# Redesigning a minibinder against an Alistipes YbjN domain-containing protein

The target, a YbjN domain-containing protein from Alistipes: MKKLSLVLLLLAGTFFTLQAQQSTQDIIRSYLKSEGYTPTTDEDGHIAFKVQGITCYAIAREVGLGCNVVQVTTAFKTEIPYEKLLEKSNAFNRNKFIAKCIASRSNPENYYSISMEFISDNQANTETQIAYSLQLIPIWVEEFKTMVAEE

The starting design, an 87-residue minibinder: MEKFTLEEFLEKLNSDAVKEVADAQYEALLEDFRKHHPDEDEDEIENMAAAKYLIRIDDMKFEMLRLFLAGNFDEDDFEDIVDEYRR

The two are predicted to dock like this:
């Protein structure tokens, strides 16, 4: 009788483990909620939330080997000329860790984005990287706004 | 059907078809955000639409990149992905 019970216990344990496993999007959503944010998920599966009044998005994209590229990003429309945005974004990128600022030419107004991107294959790393993104995004947004207001 | 070479892949990423799909996305996103966020000010609506626009373009290109890296990206795949995002 112990062999049958052991088999059932192993099957139940395996099934239990599978049910407990979370997608990277679920990990991000749960972490944001636990930190006091109010994330929503749109019809594309993108997670939207506000940090210090700034609307941000978090997206996990599978890249194989059990890994995801995770992107935390925000964007702003602006009347600032594209050439100035390009110059300042290059200066920003040269002087910042793990951040990406992109200037985009558009009609009728230009825009820029500030992103943090990383690769993750586990919950702890995902939560750590999101925690850094939450802290840094608002700082980088304010810094970039100051940079482009000069001149 | 032959899978794209690296040069062909890069040409498709920068193609007019991708640019046209991208341009069509922004106005639809603006309308959707206005509808679903009626209390939000217009500058914030425009910022949200700009962010989603960029994210959707990244989604489309990432799907192409993933297929290319797997050796599974050809003209039929390109057309299917572009059609998916054209709406």
């Amino acid at each position: 009788m112990k062999k049958l019970s052991l088999v059932l216990l192993l099957l139940a344990g395996t099934f239990f483990t599978l049910q407990a496993q979370q997608s990277t999007q679920d990990i991000i959503r749960s972490y944001l909620k636990s930190e006091g944010y109010t994330p929503t998920t749109d019809e594309d599966g993108h997670i939207a939330f506000k940090v210090q009044g700034i609307t941000c998005y978090a997206i996990a994209r599978e890249v194989g080997l059990g890994c995801n590229v995770v992107q935390v990003t925000t964007a702003f429309k602006t009347e600032i000329p594209y050439e100035k945005l390009l110059e300042k974004s290059n200066a920003f990128n040269r002087n910042k860790f793990i951040a990406k600022c992109i200037a985009s030419r558009s009609n009728p107004e230009n825009y820029y984005s500030i992103s943090m991107e990383f690769i993750s294959d586990n919950q702890a790393n995902t939560e750590t990287q999101i925690a850094y993104s939450l802290q840094l995004i608002p700082i980088w947004v304010e810094e970039f706004k100051t940079m482009v207001a000069e001149e | 059907m032959e899978k794209f070479t690296l040069e062909e892949f890069l040409e498709k990423l920068n193609s007019d078809a991708v640019k046209e799909v991208a341009d069509a996305q922004y106005e639809a996103l603006l309308e959707d955000f206005r509808k679903h966020h009626p209390d939000e000010d217009e500058d914030e609506i425009e910022n949200m639409a700009a962010a989603k626009y960029l994210i959707r373009i990244d989604d489309m290109k990432f799907e192409m990149l993933r297929l290319f890296l797997a050796g599974n990206f050809d003209e039929d795949d390109f057309e299917d992905i572009v059609d998916e995002y054209r709406r």

The site lies mostly on the target's strands. Its Tyr57, Ile59, Phe76 and Tyr111 offer packing surfaces, alongside acidic Asp42 and Asp44 and basic Lys50, Arg61 and Lys77. The binder meets it chiefly with its third helix, and all mutations are in the binder. Every structure and binding outcome here is computed rather than measured.

## Candidate 1

Should p.Asn47Arg with p.Ala51Val be considered a gain-of-binding variant?

No, it is predicted to lose binding. Asn47 hydrogen-bonds to the backbone of target Lys77, while arginine bonds to target Thr55 and Thr74 instead. Val51 keeps alanine's contact with target Tyr57 and adds Thr74 and Ala75. These added contacts do not explain the decline.

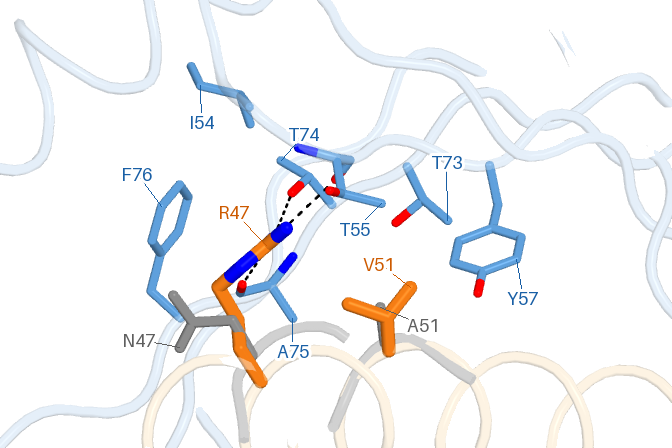
Mutations p.Asn47Arg and p.Ala51Val near target Thr55, Tyr57 and Phe76, with old side chains gray, new ones orange and target residues blue. These views use one predicted model apiece and draw its polar contacts as dashes; the description keeps to bonds found in a majority of the models.

## Candidate 2

What is the expected effect of p.Lys52Gln with p.Phe62Leu on binding?

They are expected to diminish it greatly, and no reliable complex emerges. Neutral glutamine cannot reproduce Lys52's salt bridges to target Asp42 and Asp44. Leucine offers less surface than Phe62, which rests against target Arg61, Glu62 and Val63. Either change could be responsible.

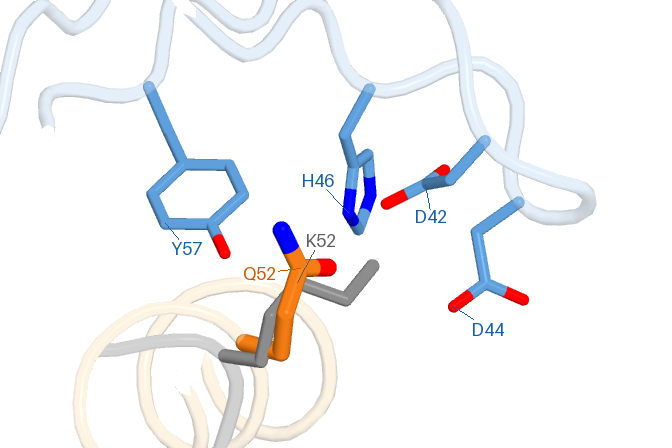
Mutation p.Lys52Gln, laid onto the earlier design's pose, near target Asp42, Asp44, His46 and Tyr57.

## Candidate 3

How do p.Glu40Phe and p.Asn47Leu affect recognition of the target?

Predicted recognition suffers badly, and the binder's placement becomes uncertain. Loop residue Glu40 pairs with target Lys50, and Asn47 bonds to the target backbone. Hydrophobic side chains can do neither job, which may explain the result.

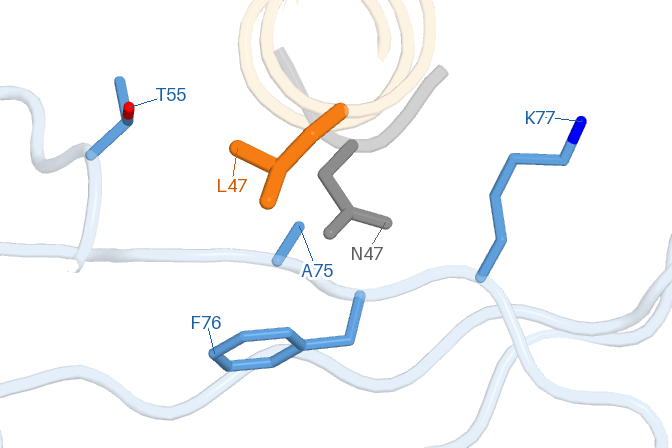
Mutation p.Asn47Leu near target Thr55, Phe76 and Lys77.

## Candidate 4

Is the p.Glu40Gln, p.Arg56His, p.Phe62Asp variant a stronger binder than the best design so far?

No, it is predicted to be weaker. Gln40 lets go of target Lys50, and His56 reduces arginine's salt bridge with target Asp44 to a hydrogen bond. Asp62 touches only target Arg61, leaving Glu62 and Val63 behind.

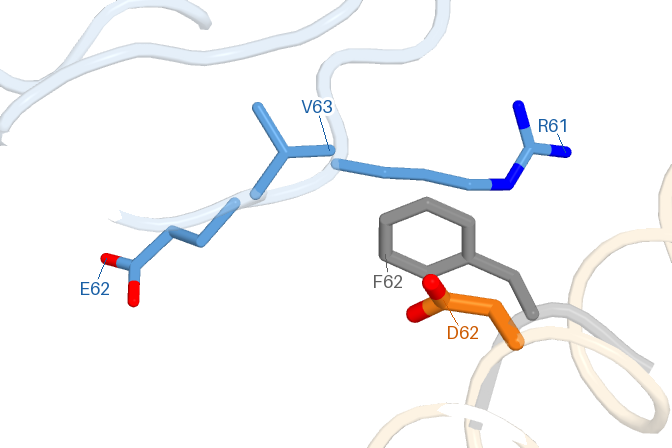
Mutation p.Phe62Asp near target Arg61, Glu62 and Val63.

## Candidate 5

Does p.Glu40Arg with p.Asp59Asn count as a gain-of-binding variant?

No, it loses binding in the model. Arg40 reverses the charge facing target Lys50 and finds no lasting partner. Asn59 keeps aspartate's hydrogen bond to target His46, but its salt bridge to target Arg61 becomes a hydrogen bond. Binder Glu44 also releases target Thr55.

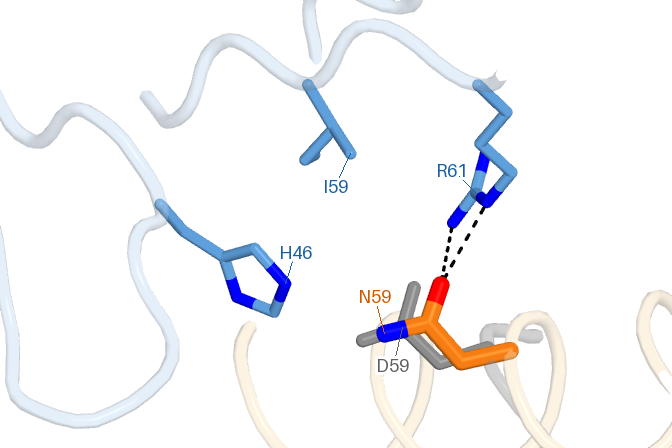
Mutation p.Asp59Asn near target His46 and Arg61.

## Candidate 6

In short, what should p.Glu46Gln and p.Tyr53Met do to binding?

They are expected to enhance it greatly, and this becomes the best design so far. Gln46 still lies against target Lys77, without the negative charge that sat near target Glu109. Flexible Met53 takes over tyrosine's packing on target Tyr111. Binder Ala51 gains contact with target Ala75, and binder Arg56 a salt bridge to target Glu43. Relief of repulsion is plausible, though neither mutation is tested alone.

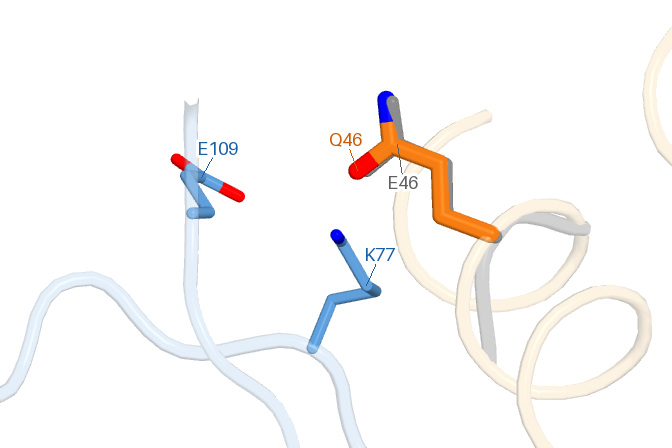
Mutation p.Glu46Gln near target Lys77 and Glu109.

## Candidate 7

How well does the binder recognise the target with p.Glu40Asp, p.Ile55Val and p.Asp59Tyr?

Modelled recognition suffers greatly. Asp40 keeps the charge but seems too short to hold target Lys50. Val55 retains isoleucine's packing on target His46, Tyr57 and Ile59, but not Thr73. Tyr59 merely leans on target His46 and Arg61, where aspartate makes polar bonds.

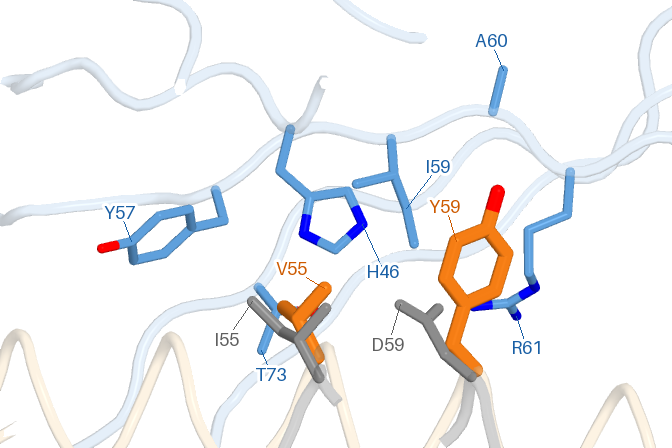
Mutations p.Ile55Val and p.Asp59Tyr near target His46, Tyr57, Ile59 and Arg61.

## Candidate 8

Does the p.Gln46Met, p.Lys52Pro variant bind more strongly than the best design so far?

No, the prediction is far weaker. Met46 touches target Glu109 as well as Lys77. Pro52 keeps contact with target Tyr57 but loses lysine's bonds to target Asp42, Asp44 and His46. Proline may also distort the helix, and binder Glu44 and Met48 both leave target Thr55.

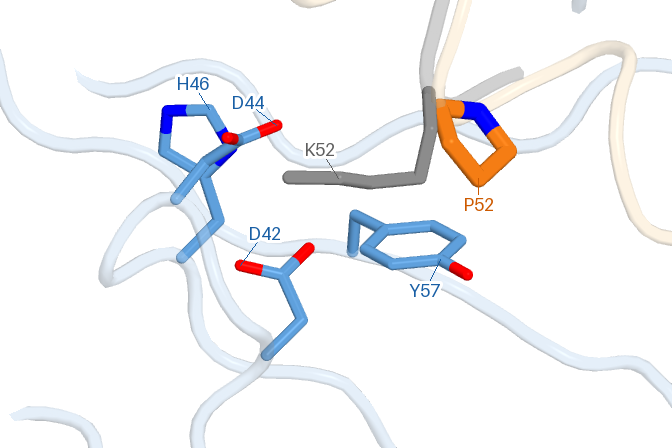
Mutation p.Lys52Pro near target Asp42, Asp44, His46 and Tyr57.

## Candidate 9

Should p.Met48Leu with p.Leu54Trp be considered a gain-of-binding variant?

No, it is predicted to lose much of its binding. Leu48 adds target Tyr57 to methionine's contact with Thr55, and Trp54 adds target Ser104 to leucine's contact with Tyr111. Binder Arg56 loses target Glu43. Tryptophan may be too bulky, but the contacts hardly explain so large a drop.

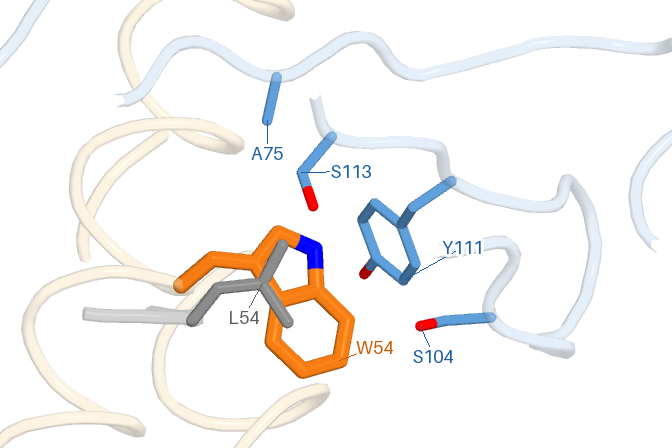
Mutation p.Leu54Trp near target Ser104, Tyr111 and Ser113.

## Candidate 10

What effect on binding is expected from p.Met48Leu, p.Lys52Arg and p.Asp59Ala?

They are expected to diminish it sharply, with no dependable bound arrangement. Ala59 cannot pair with target Arg61, and Leu48 puts a branched side chain beside target Thr55. Arg52 preserves the charge, but its broader tip may fit poorly among target Asp42, Asp44 and His46.

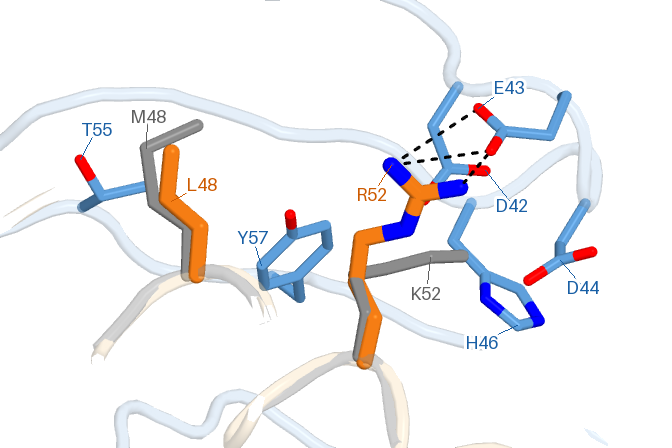
Mutations p.Lys52Arg and p.Met48Leu near target Asp42, Asp44, Thr55 and Tyr57.

## Candidate 11

What happens to recognition with p.Ile55Lys, p.Arg56Lys and p.Arg66Asn?

It suffers in the prediction. Lys55 hydrogen-bonds to target Thr73, but loses isoleucine's packing on target Ile59 and brings positive charge near target Arg61. Lys56 holds target Asp44 without Glu43, and Asn66 drops arginine's bond to the backbone of target Glu62.

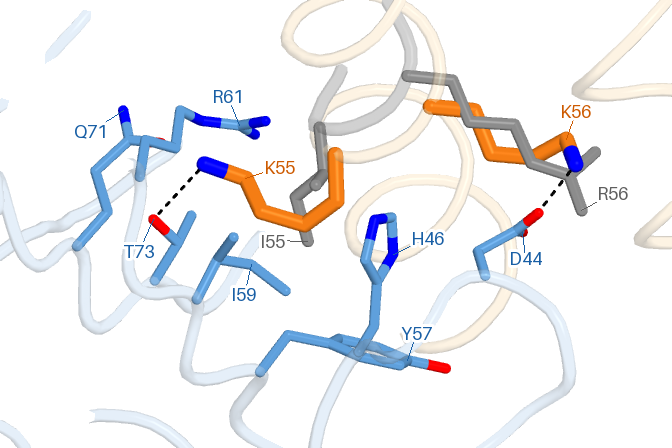
Mutations p.Ile55Lys and p.Arg56Lys near target Asp44, Ile59, Arg61 and Thr73.

## Candidate 12

Is the p.Tyr26Gln, p.Asn47Val, p.Lys52Arg variant stronger than the best design so far?

No, it is computed to be much weaker, with no convincing placement. Gln26 removes a second-helix ring that rests on target Lys77, and valine cannot make Asn47's bond to that residue's backbone. Arg52 again replaces lysine beside the target's aspartates, and their separate effects are unknown.

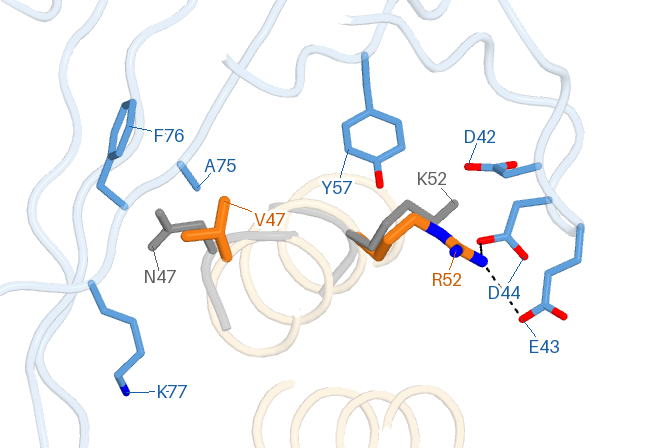
Mutations p.Lys52Arg and p.Asn47Val near target Asp42, Asp44, Phe76 and Lys77.

## Candidate 13

Do p.Met48His, p.Met53Arg and p.Asp59Asn make a gain-of-binding variant?

No, predicted binding falls steeply and the complex is unresolved. Polar side chains replace the methionines lying against target Thr55 and Tyr111, while Asn59 removes the charge facing target Arg61. Both packing and charge pairing probably suffer.

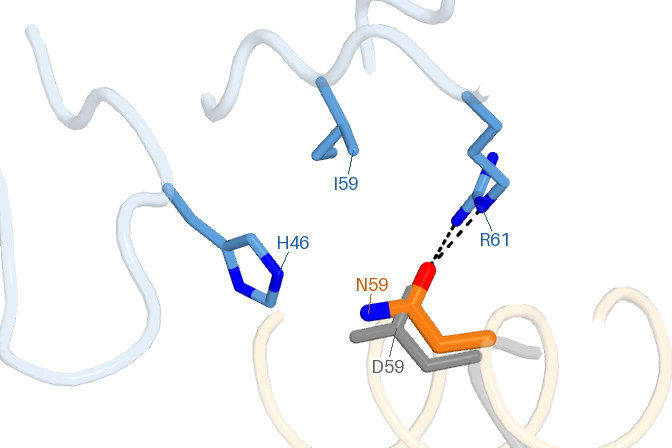
Mutation p.Asp59Asn near target His46, Ile59 and Arg61.

## Candidate 14

Briefly, how are p.Asn47Ile, p.Ile55Leu and p.Arg66Tyr expected to affect binding?

They are expected to diminish it greatly. Ile47 keeps contact with target Phe76 but loses asparagine's backbone bond. Leu55, branched differently from isoleucine, misses target Ile59 and the backbone bond to target Arg61. Tyr66 gives up target Glu62 and only grazes target Leu10.

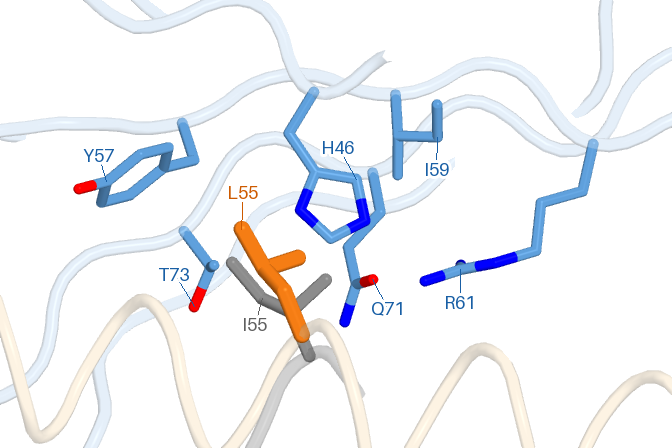
Mutation p.Ile55Leu near target His46, Tyr57, Ile59 and Thr73.

## Candidate 15

How do p.Tyr26His, p.Glu44Asp and p.Asp59Leu change recognition?

Predicted recognition suffers severely. His26 trades target Lys77 for Tyr111, and the shorter Asp44 on the binder loses its hydrogen bond to target Thr55. Leu59 touches target Arg61 but cannot bond to it or to His46. Binder Asp58 also releases target Gln71, suggesting a wider disturbance.

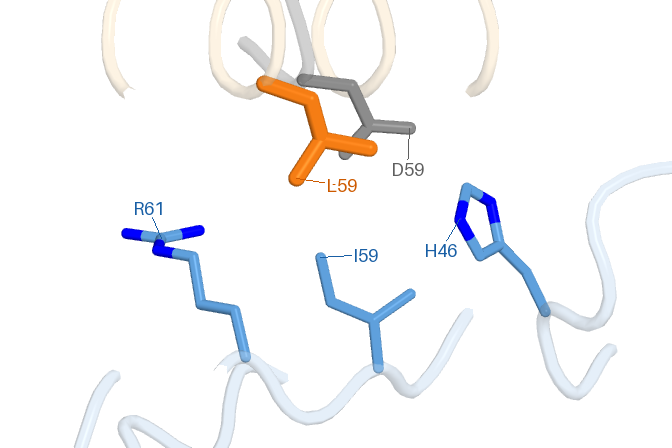
Mutation p.Asp59Leu near target His46 and Arg61.

## Candidate 16

Is the p.Arg56Gln, p.Asp58Pro variant a stronger binder than the best design so far?

No, it is modelled as far weaker, without a trustworthy pose. Gln56 lacks the charge that pairs with target Glu43 and Asp44. Pro58 removes the side chain bonded to target Gln71 and may kink the helix.

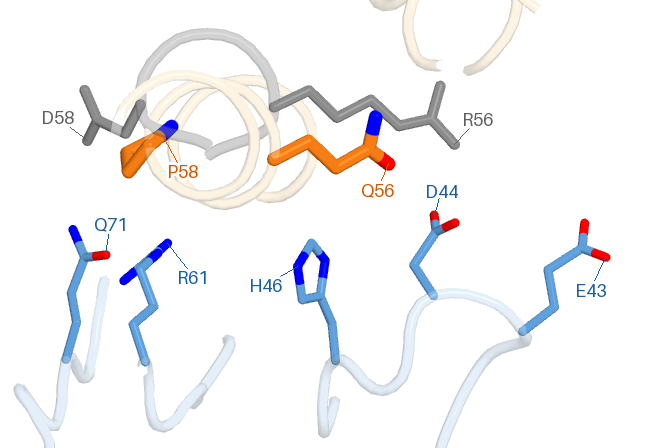
Mutations p.Arg56Gln and p.Asp58Pro near target Glu43, Asp44 and Gln71.

## Candidate 17

Should p.Met48Trp, p.Met53Ala and p.Phe62Glu be considered a gain-of-binding combination?

No, it is predicted to lose binding. Trp48 stays on target Thr55, but Ala53 no longer reaches target Tyr111. Glu62 on the binder exchanges phenylalanine's broad packing for a salt bridge to target Arg61. Binder Asp23 picks up target Lys77 and Ser106, while binder Gln46 and Asn47 lose Lys77. The new polar bonds apparently fail to compensate.

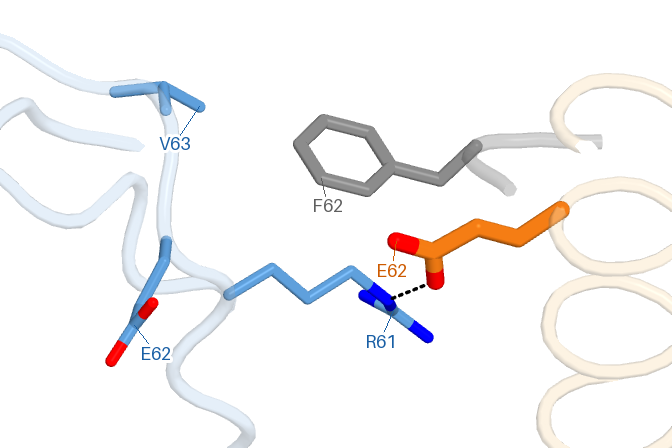
Mutation p.Phe62Glu near target Arg61, Glu62 and Val63.

## Candidate 18

What is the expected effect of p.Glu40Gln with p.Asn47Leu?

They are expected to diminish binding greatly. Gln40 loses the salt bridge to target Lys50, and Leu47 packs against target Thr55 and Phe76 without asparagine's hydrogen bond. Binder Met48 and Ala51 lose target Thr55 and Ala75, respectively, hinting at a poorer seat for the helix.

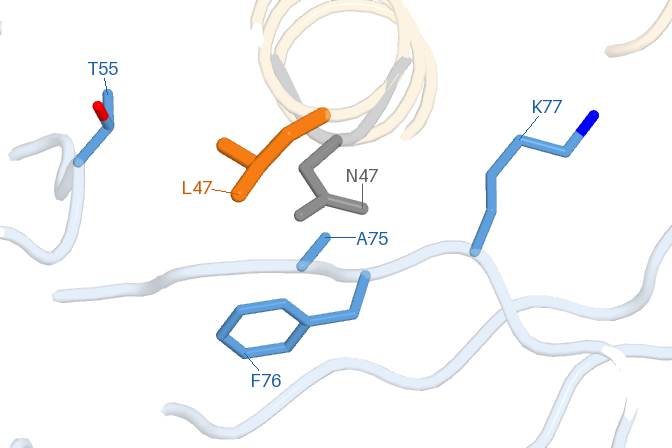
Mutation p.Asn47Leu near target Thr55, Ala75 and Phe76.

## Candidate 19

How do p.Lys3Pro, p.Asn14Glu and p.Ile55Val affect recognition?

Predicted recognition improves, and these mutations are kept. Loop position 3 and first-helix position 14 have no lasting target contact before or after. Val55 gives up target Thr73 but holds His46, Tyr57, Ile59 and the Arg61 backbone. Binder Asn47 switches its bonding from target Lys77 to Thr74 and the Thr55 backbone, and binder Asp23 bonds to target Ser106.

The smaller valine may let the helix settle differently, though the other mutations could contribute. Its presence here suggests that candidate 7's drop owes more to the changes at positions 40 and 59.

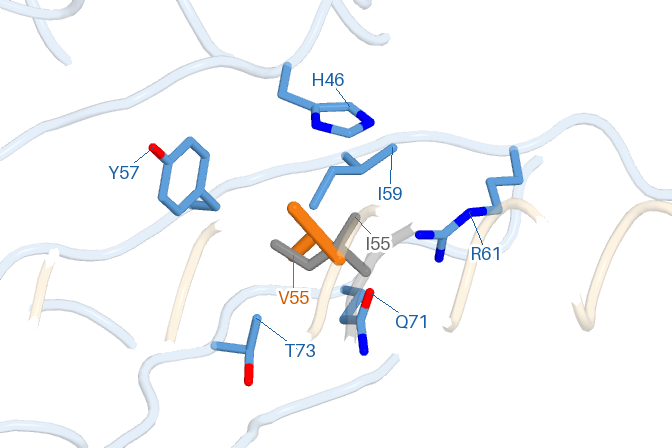
Mutation p.Ile55Val near target His46, Tyr57, Ile59 and Thr73.

## The resulting design

Candidate 19 is the best overall, carrying p.Lys3Pro, p.Asn14Glu, p.Glu46Gln, p.Tyr53Met and p.Ile55Val. It is predicted to bind far better than the start, through a confidently modelled interface.

Its sequence: MEPFTLEEFLEKLESDAVKEVADAQYEALLEDFRKHHPDEDEDEIQNMAAAKMLVRIDDMKFEMLRLFLAGNFDEDDFEDIVDEYRR

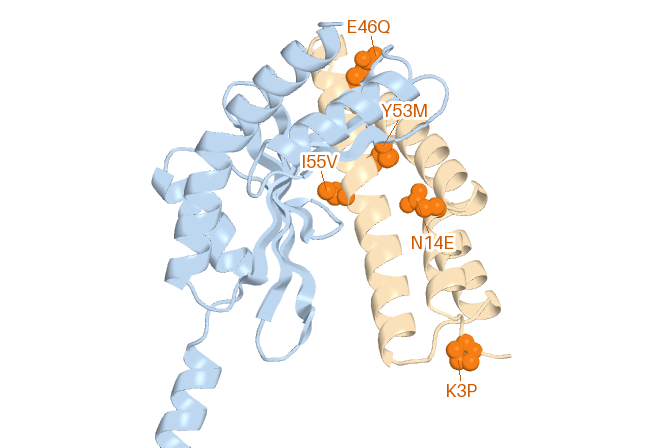
The whole final complex, with the target pale blue, the binder pale orange and side chains that differ from the start as orange spheres.

## What does this target want from a binder?

Every candidate combines mutations, so preferences at single positions are inferences. The predictions favor a helix with matched charges: Lys52 and Arg56 facing the target's Asp42 and Asp44 patch, Asp59 facing target Arg61 and His46, and loop Glu40 reaching target Lys50. Asn47 and Asp58 supply hydrogen bonds, while neutral Gln46 suits the spot near target Glu109.

For packing, the predictions favor Met48 on target Thr55, small Ala51 on target Tyr57, Met53 on target Tyr111 and moderately sized Leu54 near target Ala75. They also favor a compact, beta-branched residue at 55 against target Ile59, and aromatic Phe62 over target Arg61 and Val63.

They disfavor proline within the binding helix, hydrophobic replacements at 47 or 59, acids at 62 and positive charge at 55. Even conservative swaps such as p.Lys52Arg and p.Glu40Asp appear only in candidates with much weaker predicted binding, so reach and shape probably matter alongside charge.